The target is a transposase IS200-like domain-containing protein from Candidatus Collierbacteria.

Target sequence: MRIRSLAHTRYQHQFHIVWGTKYRRRFIIPAVKVELVRMIFDFIKTQPELHIETLNTDYDHIHMQIEMPPSILESSVVQRIKWITSIKLKKKFGFINKMYLKRQSVWSAGYFSSTIGLNEEQIKEYIQHQGRKDKPAQVKLGFS

Starting minibinder: MLEEIAEAFVRHVKENADPDEKKEDLVVYDTKVMMKFFFQELAKKLGLSEEEVERLLEEAAENAKEEYEKIIKSQ

Predicted complex (target, then binder):
Amino acid sequence: MRIRSLAHTRYQHQFHIVWGTKYRRRFIIPAVKVELVRMIFDFIKTQPELHIETLNTDYDHIHMQIEMPPSILESSVVQRIKWITSIKLKKKFGFINKMYLKRQSVWSAGYFSSTIGLNEEQIKEYIQHQGRKDKPAQVKLGFS
Amino acid sequence: MLEEIAEAFVRHVKENADPDEKKEDLVVYDTKVMMKFFFQELAKKLGLSEEEVERLLEEAAENAKEEYEKIIKSQ
Repeated sequence: MRIRSLAHTRYQHQFHIVWGTKYRRRFIIPAVKVELVRMIFDFIKTQPELHIETLNTDYDHIHMQIEMPPSILESSVVQRIKWITSIKLKKKFGFINKMYLKRQSVWSAGYFSSTIGLNEEQIKEYIQHQGRKDKPAQVKLGFS
Repeated sequence: MLEEIAEAFVRHVKENADPDEKKEDLVVYDTKVMMKFFFQELAKKLGLSEEEVERLLEEAAENAKEEYEKIIKSQ
């Protein structure tokens, strides 16, 4: 039990990464999602040190949970994925190619990253403690 | 706590956006989407019902809008 709950040691190398389409144009329709997911996994297959736990999309955002060793810069991985997929998506889907300038990426430049497990215990406590609002219960909403 | 999470997301999105994407609507929208992904993954781990997730997401979205407005007022 302790070892399983402390599997968080693996999580110190896990990244929860979110980025979006440039101008939030909603081009990740189902047919595009299928190809985008394949393109990302094809890249990851060439990278033996990287492992994707989950990969999910909305019409204009991507959420990737990925494991990587400490020797690899997270920003470098994200940049490479954005570069490769932007080129391939423009080549495969003419309507995406028309949405952006020739040298413009289909992706917004920035991304959000958070380690899984930071604040997770606090959030679990909040949800379990406040699952039924308006109960007389201990109040611990100020924790940091 | 949702307030602190929303603030962190809003601040991150605002700091990392392209100059031509720093419009108020985009920052708030991105924050809501990123929080949606975060809470959906957490809800799967906790076994929350779809109704519980939807309510949590609505609270988070309201917090994100409030946090953005507070940041703008303080500037």

Every structure and binding outcome here was predicted by computation, and none was measured.

## Candidate 1: F37H/N63L

The binder's F37, in helix 2, lay against target residues N56, T57, D58 and H63, while its N63, in helix 3, had no lasting target contact. With F37H/N63L, the modelled interaction got stronger, and this candidate replaced the starting design as the baseline for comparison.

The new H37 gave up the broader contacts but hydrogen-bonded to the target's H63, and the binder's L63 stayed off the interface. A polar ring probably suited this polar patch better, although the two substitutions were not separated.

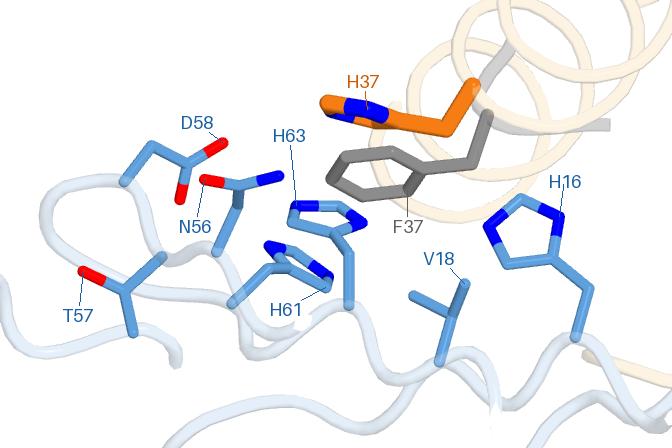
F37H near target residues N56, T57, D58 and H63, with the old side chain gray, the new one orange and the target's residues blue, as in all the close-ups. Each close-up shows one of several predicted models, with close polar atoms joined by dashes; some don't hold up in repeat predictions, and the text doesn't count them.

## Candidate 2: E21N/M34W

The binder's loop residue E21 formed a salt bridge with target R24 and hydrogen bonds to target S108 and the Y23 backbone. Its M34, in helix 2, touched target F112. E21N/M34W was predicted to bind more weakly and was dropped.

The model could not place this binder reliably, so its contacts are unknown. Asparagine lacks glutamate's charge and reach, and tryptophan may have been too bulky. Either could have been responsible.

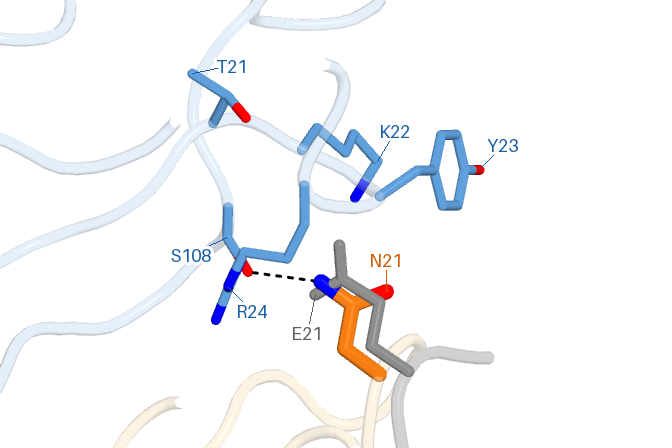
E21N beside target residues K22, Y23, R24 and S108.

## Candidate 3: N16Q/M34Y

N16, in the binder's helix 1, only grazed target A109 and G110, and binder M34 rested on target F112. N16Q/M34Y brought a predicted gain and became the baseline.

Q16 lay against target G110 and hydrogen-bonded to the Y111 backbone and to S144. Y34 spread across the target's V18, Y111 and F112. Glutamine's extra methylene plausibly brought its amide within bonding range, while the tyrosine ring covered more hydrophobic surface. Both may have contributed.

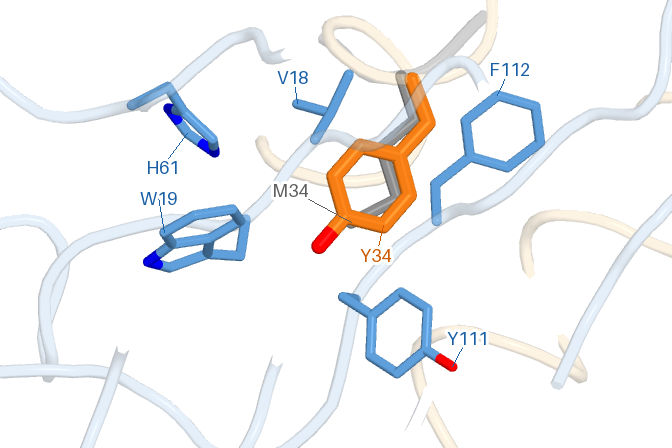
M34Y among target residues V18, Y111 and F112.

## Candidate 4: Q16N/V33I

Q16N/V33I reverted the binder glutamine that bonded to target Y111 and S144, and enlarged a helix 2 valine that touched target H61. The result was a large predicted loss, so the baseline stood.

The binder's N16 again only skimmed the target loop, without those hydrogen bonds, whereas I33 kept the contact with target H61. This suggests that side-chain length mattered at position 16, though a cost from isoleucine cannot be excluded.

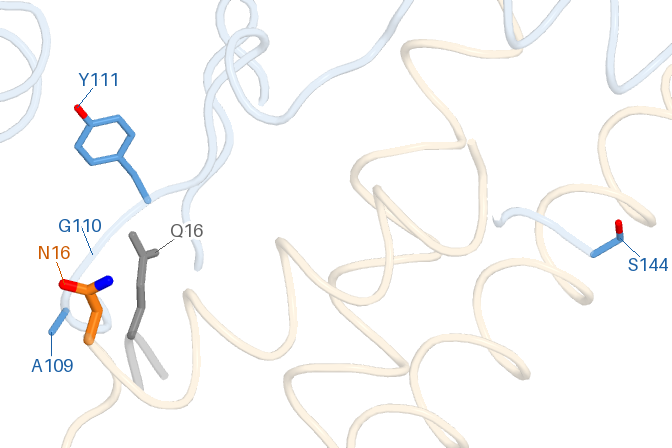
Q16N next to target residues A109, G110, Y111 and S144.

## Candidate 5: E41Y/L48V

The binder's E41, in helix 2, hydrogen-bonded to target H16, and its loop residue L48 touched target I127. E41Y/L48V was predicted to be tolerated, with no real gain, and was not kept.

Y41 lost the hydrogen bond but lay against the target's H16 and S114, and V48 still reached I127. Contact from the ring may have made up for the missing polar interaction.

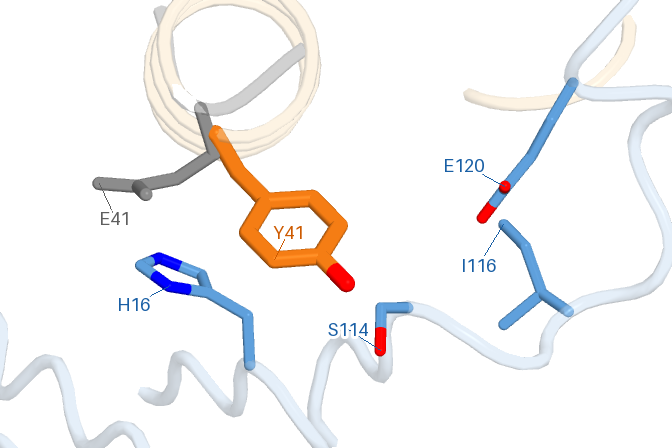
E41Y with target residues H16, S114, I116 and E120.

## Candidate 6: H12E/H37F/E69D

In the baseline, binder H12 in helix 1 hydrogen-bonded to the target's Y111 backbone and touched F143. Binder H37 now sat against target H16 and V18, and binder E69 in helix 3 had no steady partner. H12E/H37F/E69D was predicted to bind worse and was set aside.

E12 kept the contact with target F143 but lost the backbone bond. F37 touched target V18 and H63, and D69 remained uninvolved. Losing histidine's hydrogen-bonding ability at either site could explain the decline.

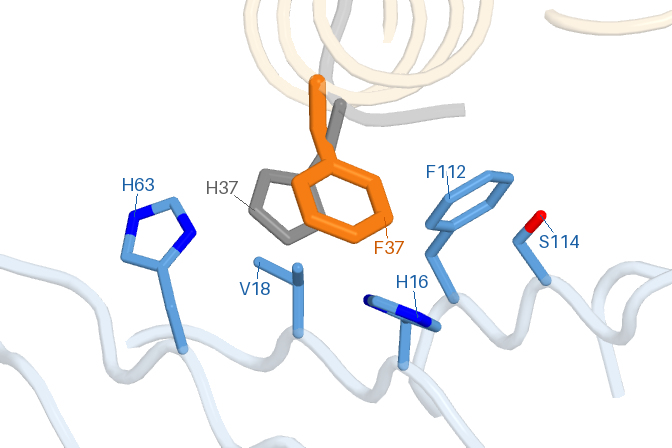
H37F facing target residues H16, V18 and H63.

## Candidate 7: A8L/F9Y

These neighbors sat in the binder's helix 1, where A8 brushed target L141 and F143, and F9 nestled against both of those and F112. The modelled interaction got weaker with A8L/F9Y, and neither substitution was retained.

The binder shifted on the target. L8 met target G117 and L118, while Y9 held only F112. The larger leucine may have displaced the helix, or the tyrosine hydroxyl may have fitted poorly in hydrophobic surroundings.

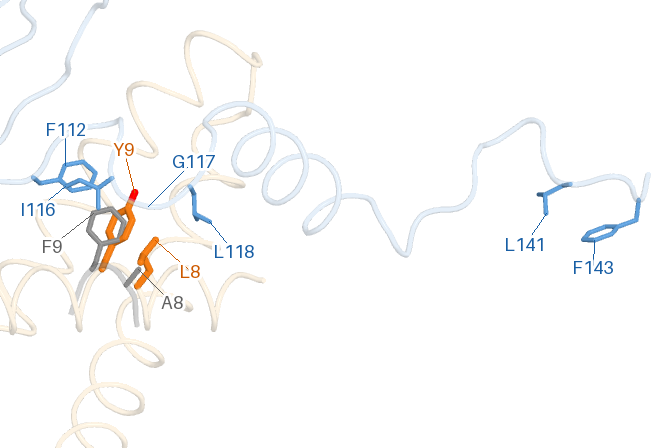
A8L/F9Y with target residues F112, G117, L118, L141 and F143.

## Candidate 8: Y34V/K45E

The binder's Y34 covered target V18, Y111 and F112. Farther along helix 2, K45 touched target I116 and formed a salt bridge with E120. Y34V/K45E was predicted to be severely damaging and was discarded.

V34 no longer reached target Y111, and E45 found no stable partner. The binder also moved, breaking the salt bridge from its D20 to target K22. Shrinking the ring probably removed useful packing, but this pair alone could not separate that from the charge reversal.

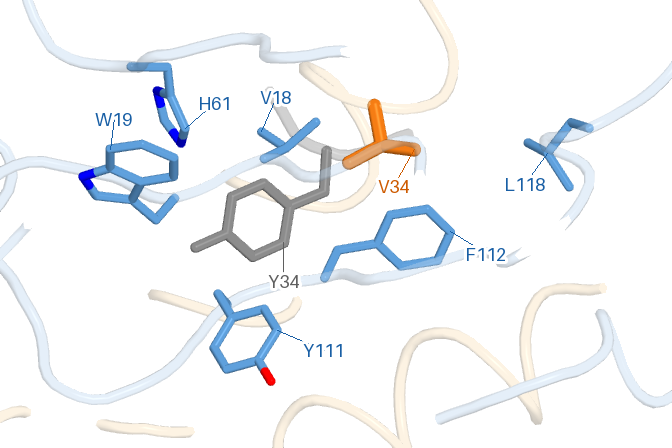
Y34V near target residues V18, Y111 and F112.

## Candidate 9: V33Y/Y34V

V33Y/Y34V moved the tyrosine one place along the binder's helix 2. Beforehand, V33 touched target H61, and Y34 touched target V18, Y111 and F112. This candidate was predicted to bind more weakly, leaving the baseline in place.

Y33 lay against the target's V18 and H61 and hydrogen-bonded to D58 and H63, while V34 retained only F112. The new bonds apparently did not compensate for losing the ring at 34, a reminder that added contacts need not improve a design.

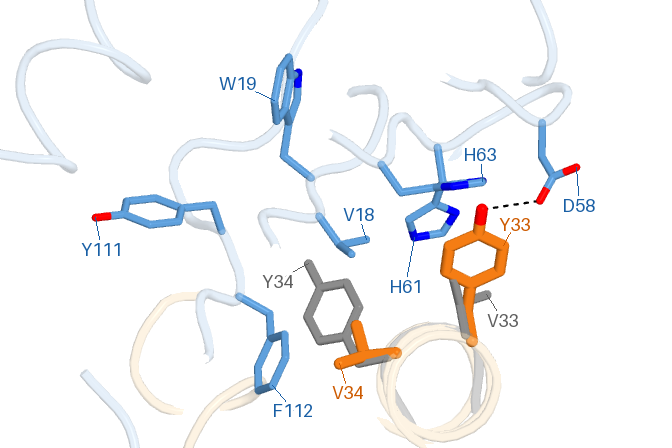
V33Y/Y34V with target residues V18, D58, H61, H63, Y111 and F112.

## Candidate 10: M1L/K45R

The binder's N-terminal M1 touched target Y126, P136 and V139, and its K45 touched target I116 and paired with E120. M1L/K45R produced a steep predicted loss and was not carried forward.

No dependable binding arrangement emerged. Both substitutions were chemically conservative, and the contacts offer no explanation for so large an effect.

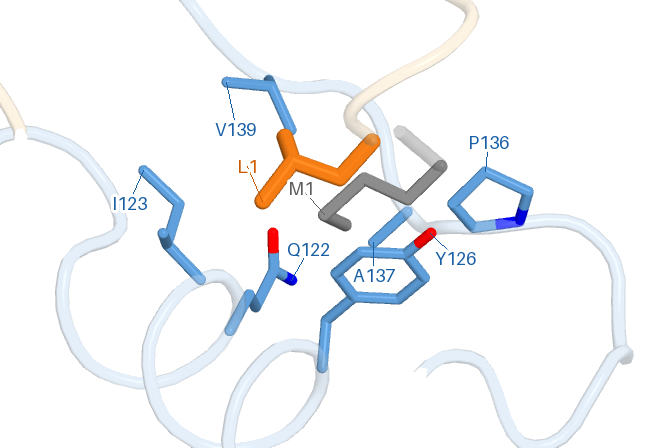
M1L, laid onto the baseline's pose, near target residues Y126, P136 and V139.

## Candidate 11: F9V/F38W

The binder's F9 lay against target F112, L141 and F143, and its F38, in helix 2, also touched F112. With F9V/F38W, the modelled interaction got much weaker, and the baseline stayed.

The binder's placement was again too uncertain to read. Valine may have left a gap beside target F112, while tryptophan may have crowded the same region.

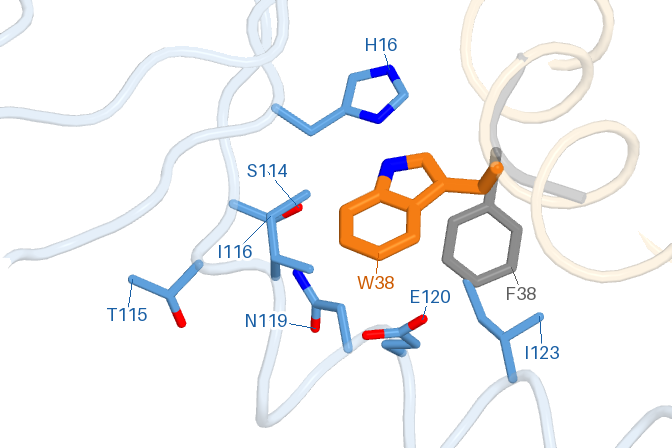
F38W with target residues H16, S114, I116 and I123.

## Candidate 12: F9V/H12F/R55Y

Binder F9 contacted target F112, L141 and F143, and binder H12 bonded to the target's Y111 backbone and touched F143. R55, in the binder's helix 3, made only glancing contact with target Q130. F9V/H12F/R55Y was predicted to bind far worse and was dropped.

In a shifted pose, V9 kept only target F112, F12 touched Y111 and F112, and Y55 hydrogen-bonded to Q130. Neither binder position 12 nor Q16 bonded to the target's Y111 backbone any longer. Helix 1 had probably lost both hydrophobic bulk and polar anchoring.

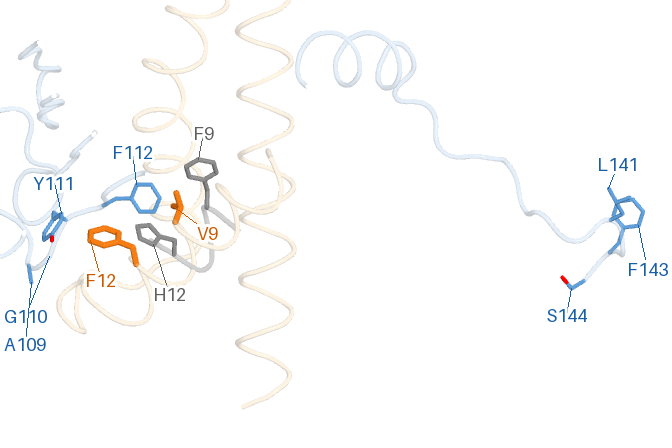
F9V/H12F beside target residues Y111, F112, L141 and F143.

## Candidate 13: L2M/L48F

The binder's L2, in helix 1, and L48, in a loop, touched the same target helix at Y126 and I127, respectively. L2M/L48F left predicted binding essentially unchanged and was not adopted.

M2 made no persistent contact, while F48 stayed on target I127. With valine also accommodated earlier, position 48 seemed to accept hydrophobic side chains of quite different sizes.

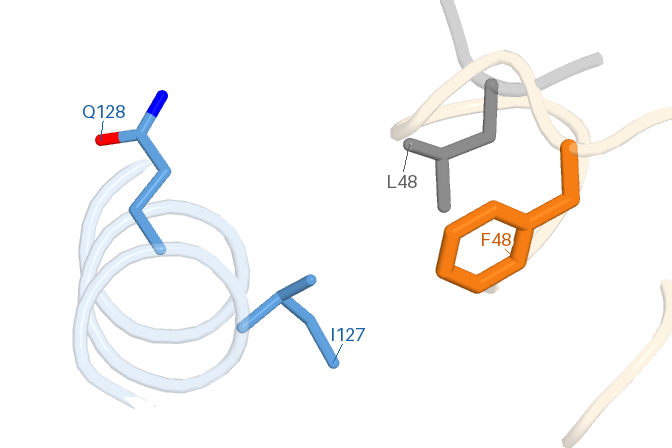
L48F next to target residues I127 and Q128.

## Candidate 14: K45E/L56W

Binder K45 touched target I116 and formed its salt bridge with E120, while L56, in the binder's helix 3, rested on target I127. K45E/L56W was predicted to be tolerated without improving on the baseline, which was kept.

This time E45 formed a salt bridge with target K124, and W56 remained against I127. With both an acidic and a basic target residue nearby, either charge could apparently find a partner. That makes Y34V the likelier source of candidate 8's predicted loss.

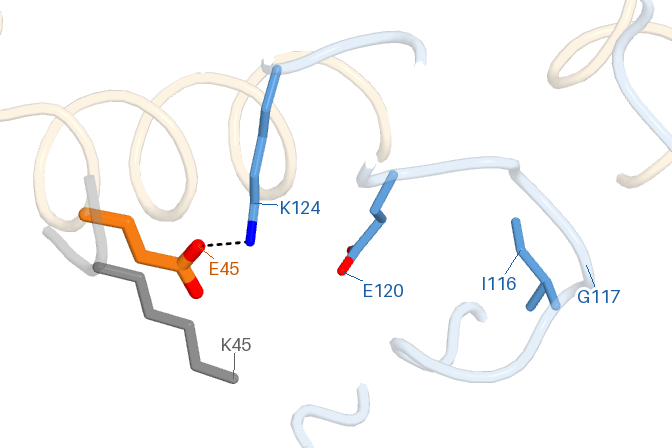
K45E with target residues I116, E120 and K124.

## Candidate 15: T31A/L46I/E52R

The binder's L46, in helix 2, touched target K124. Neither its T31 in helix 2 nor its E52 in helix 3 had a lasting target contact. T31A/L46I/E52R was predicted to be advantageous and became the baseline.

I46 touched both K124 and Q128 on the target, R52 hydrogen-bonded to the I127 backbone and to Q130, and A31 stayed clear. Arginine's long, hydrogen-donating side chain and isoleucine's different shape may both have improved the hold on this target helix, but no substitution was tested alone.

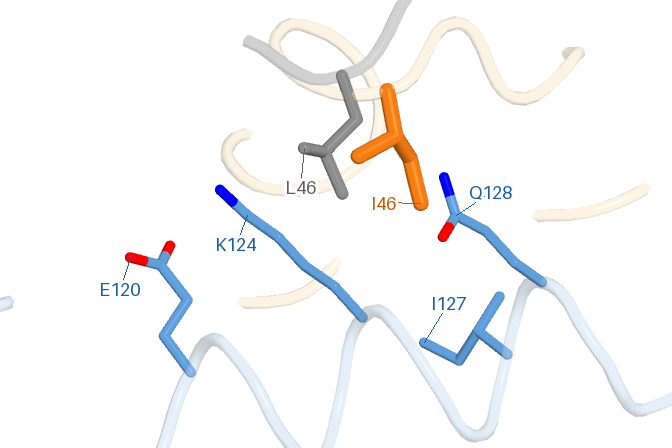
L46I against target residues K124, I127 and Q128.

## Candidate 16: H37Q/A61S

By now the binder's H37 touched only target V18, and its A61, in helix 3, had no steady contact. H37Q/A61S was predicted to bind more tightly and was kept.

Q37 lay against target V18 and F112 and hydrogen-bonded to H63. Binder E41 also regained a hydrogen bond to target H16, while S61 remained off the interface. Flexible glutamine plausibly served both the hydrophobic and polar parts of the site, though an indirect effect of the serine remains possible.

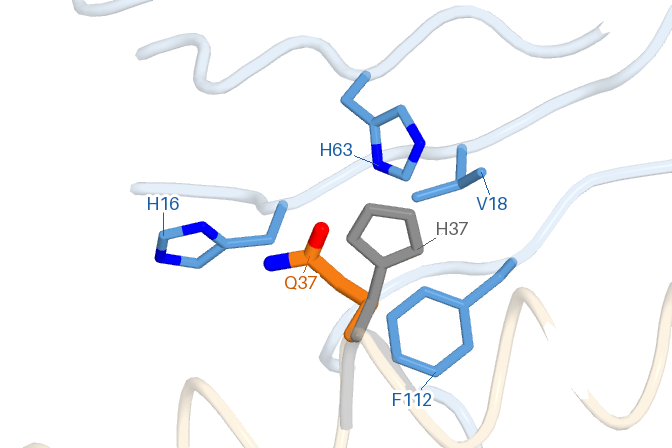
H37Q among target residues H16, V18, H63 and F112.

## What the target wants

Candidate 16 was the best design overall, predicted to bind far better than the start through a confidently modelled interface. It carried N16Q/T31A/M34Y/F37Q/L46I/E52R/A61S/N63L.

Final sequence: MLEEIAEAFVRHVKEQADPDEKKEDLVVYDAKVYMKQFFQELAKKIGLSEERVERLLEEASELAKEEYEKIIKSQ

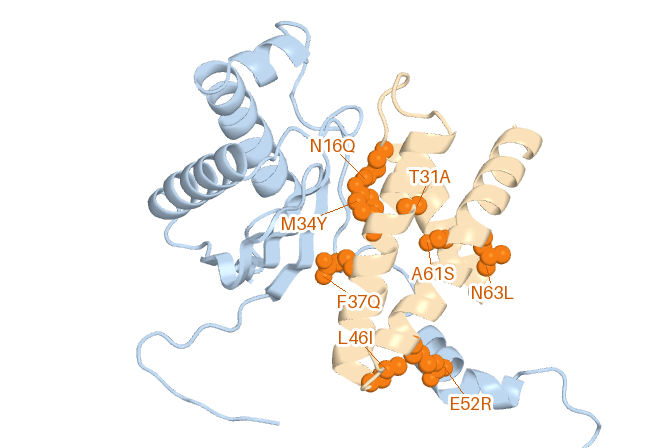
The final complex, with the target pale blue, the binder pale orange and the side chains that differ from the start as orange spheres.

The predictions favored a hydrophobic center, with binder F9, Y34 and F38 gathered around target F112. Beside it, they favored side chains able to hydrogen-bond: histidine at binder position 12 and glutamine at 16 for the target's Y111 backbone, and glutamine at 37 for target H63.

The best model also kept an acidic binder cluster, D18, D20, E21 and D30, against target K22 and R24, although only E21 was ever varied. Along the target helix, binder I46, L48 and L56 supplied hydrophobic contact, and R52 bonded to the I127 backbone. Binder positions 41, 48 and 56 appeared flexible, and 45 accepted either charge in a suitable context.

Because substitutions always came in groups, the warnings are inferences. The predictions argued against valine at binder positions 9 or 34, tryptophan at 34 or 38, extra bulk at 8 and 9 together, and the unexplained M1L/K45R pair. They also disfavored shortening Q16, replacing H12 with glutamate or phenylalanine, and removing the charge of E21.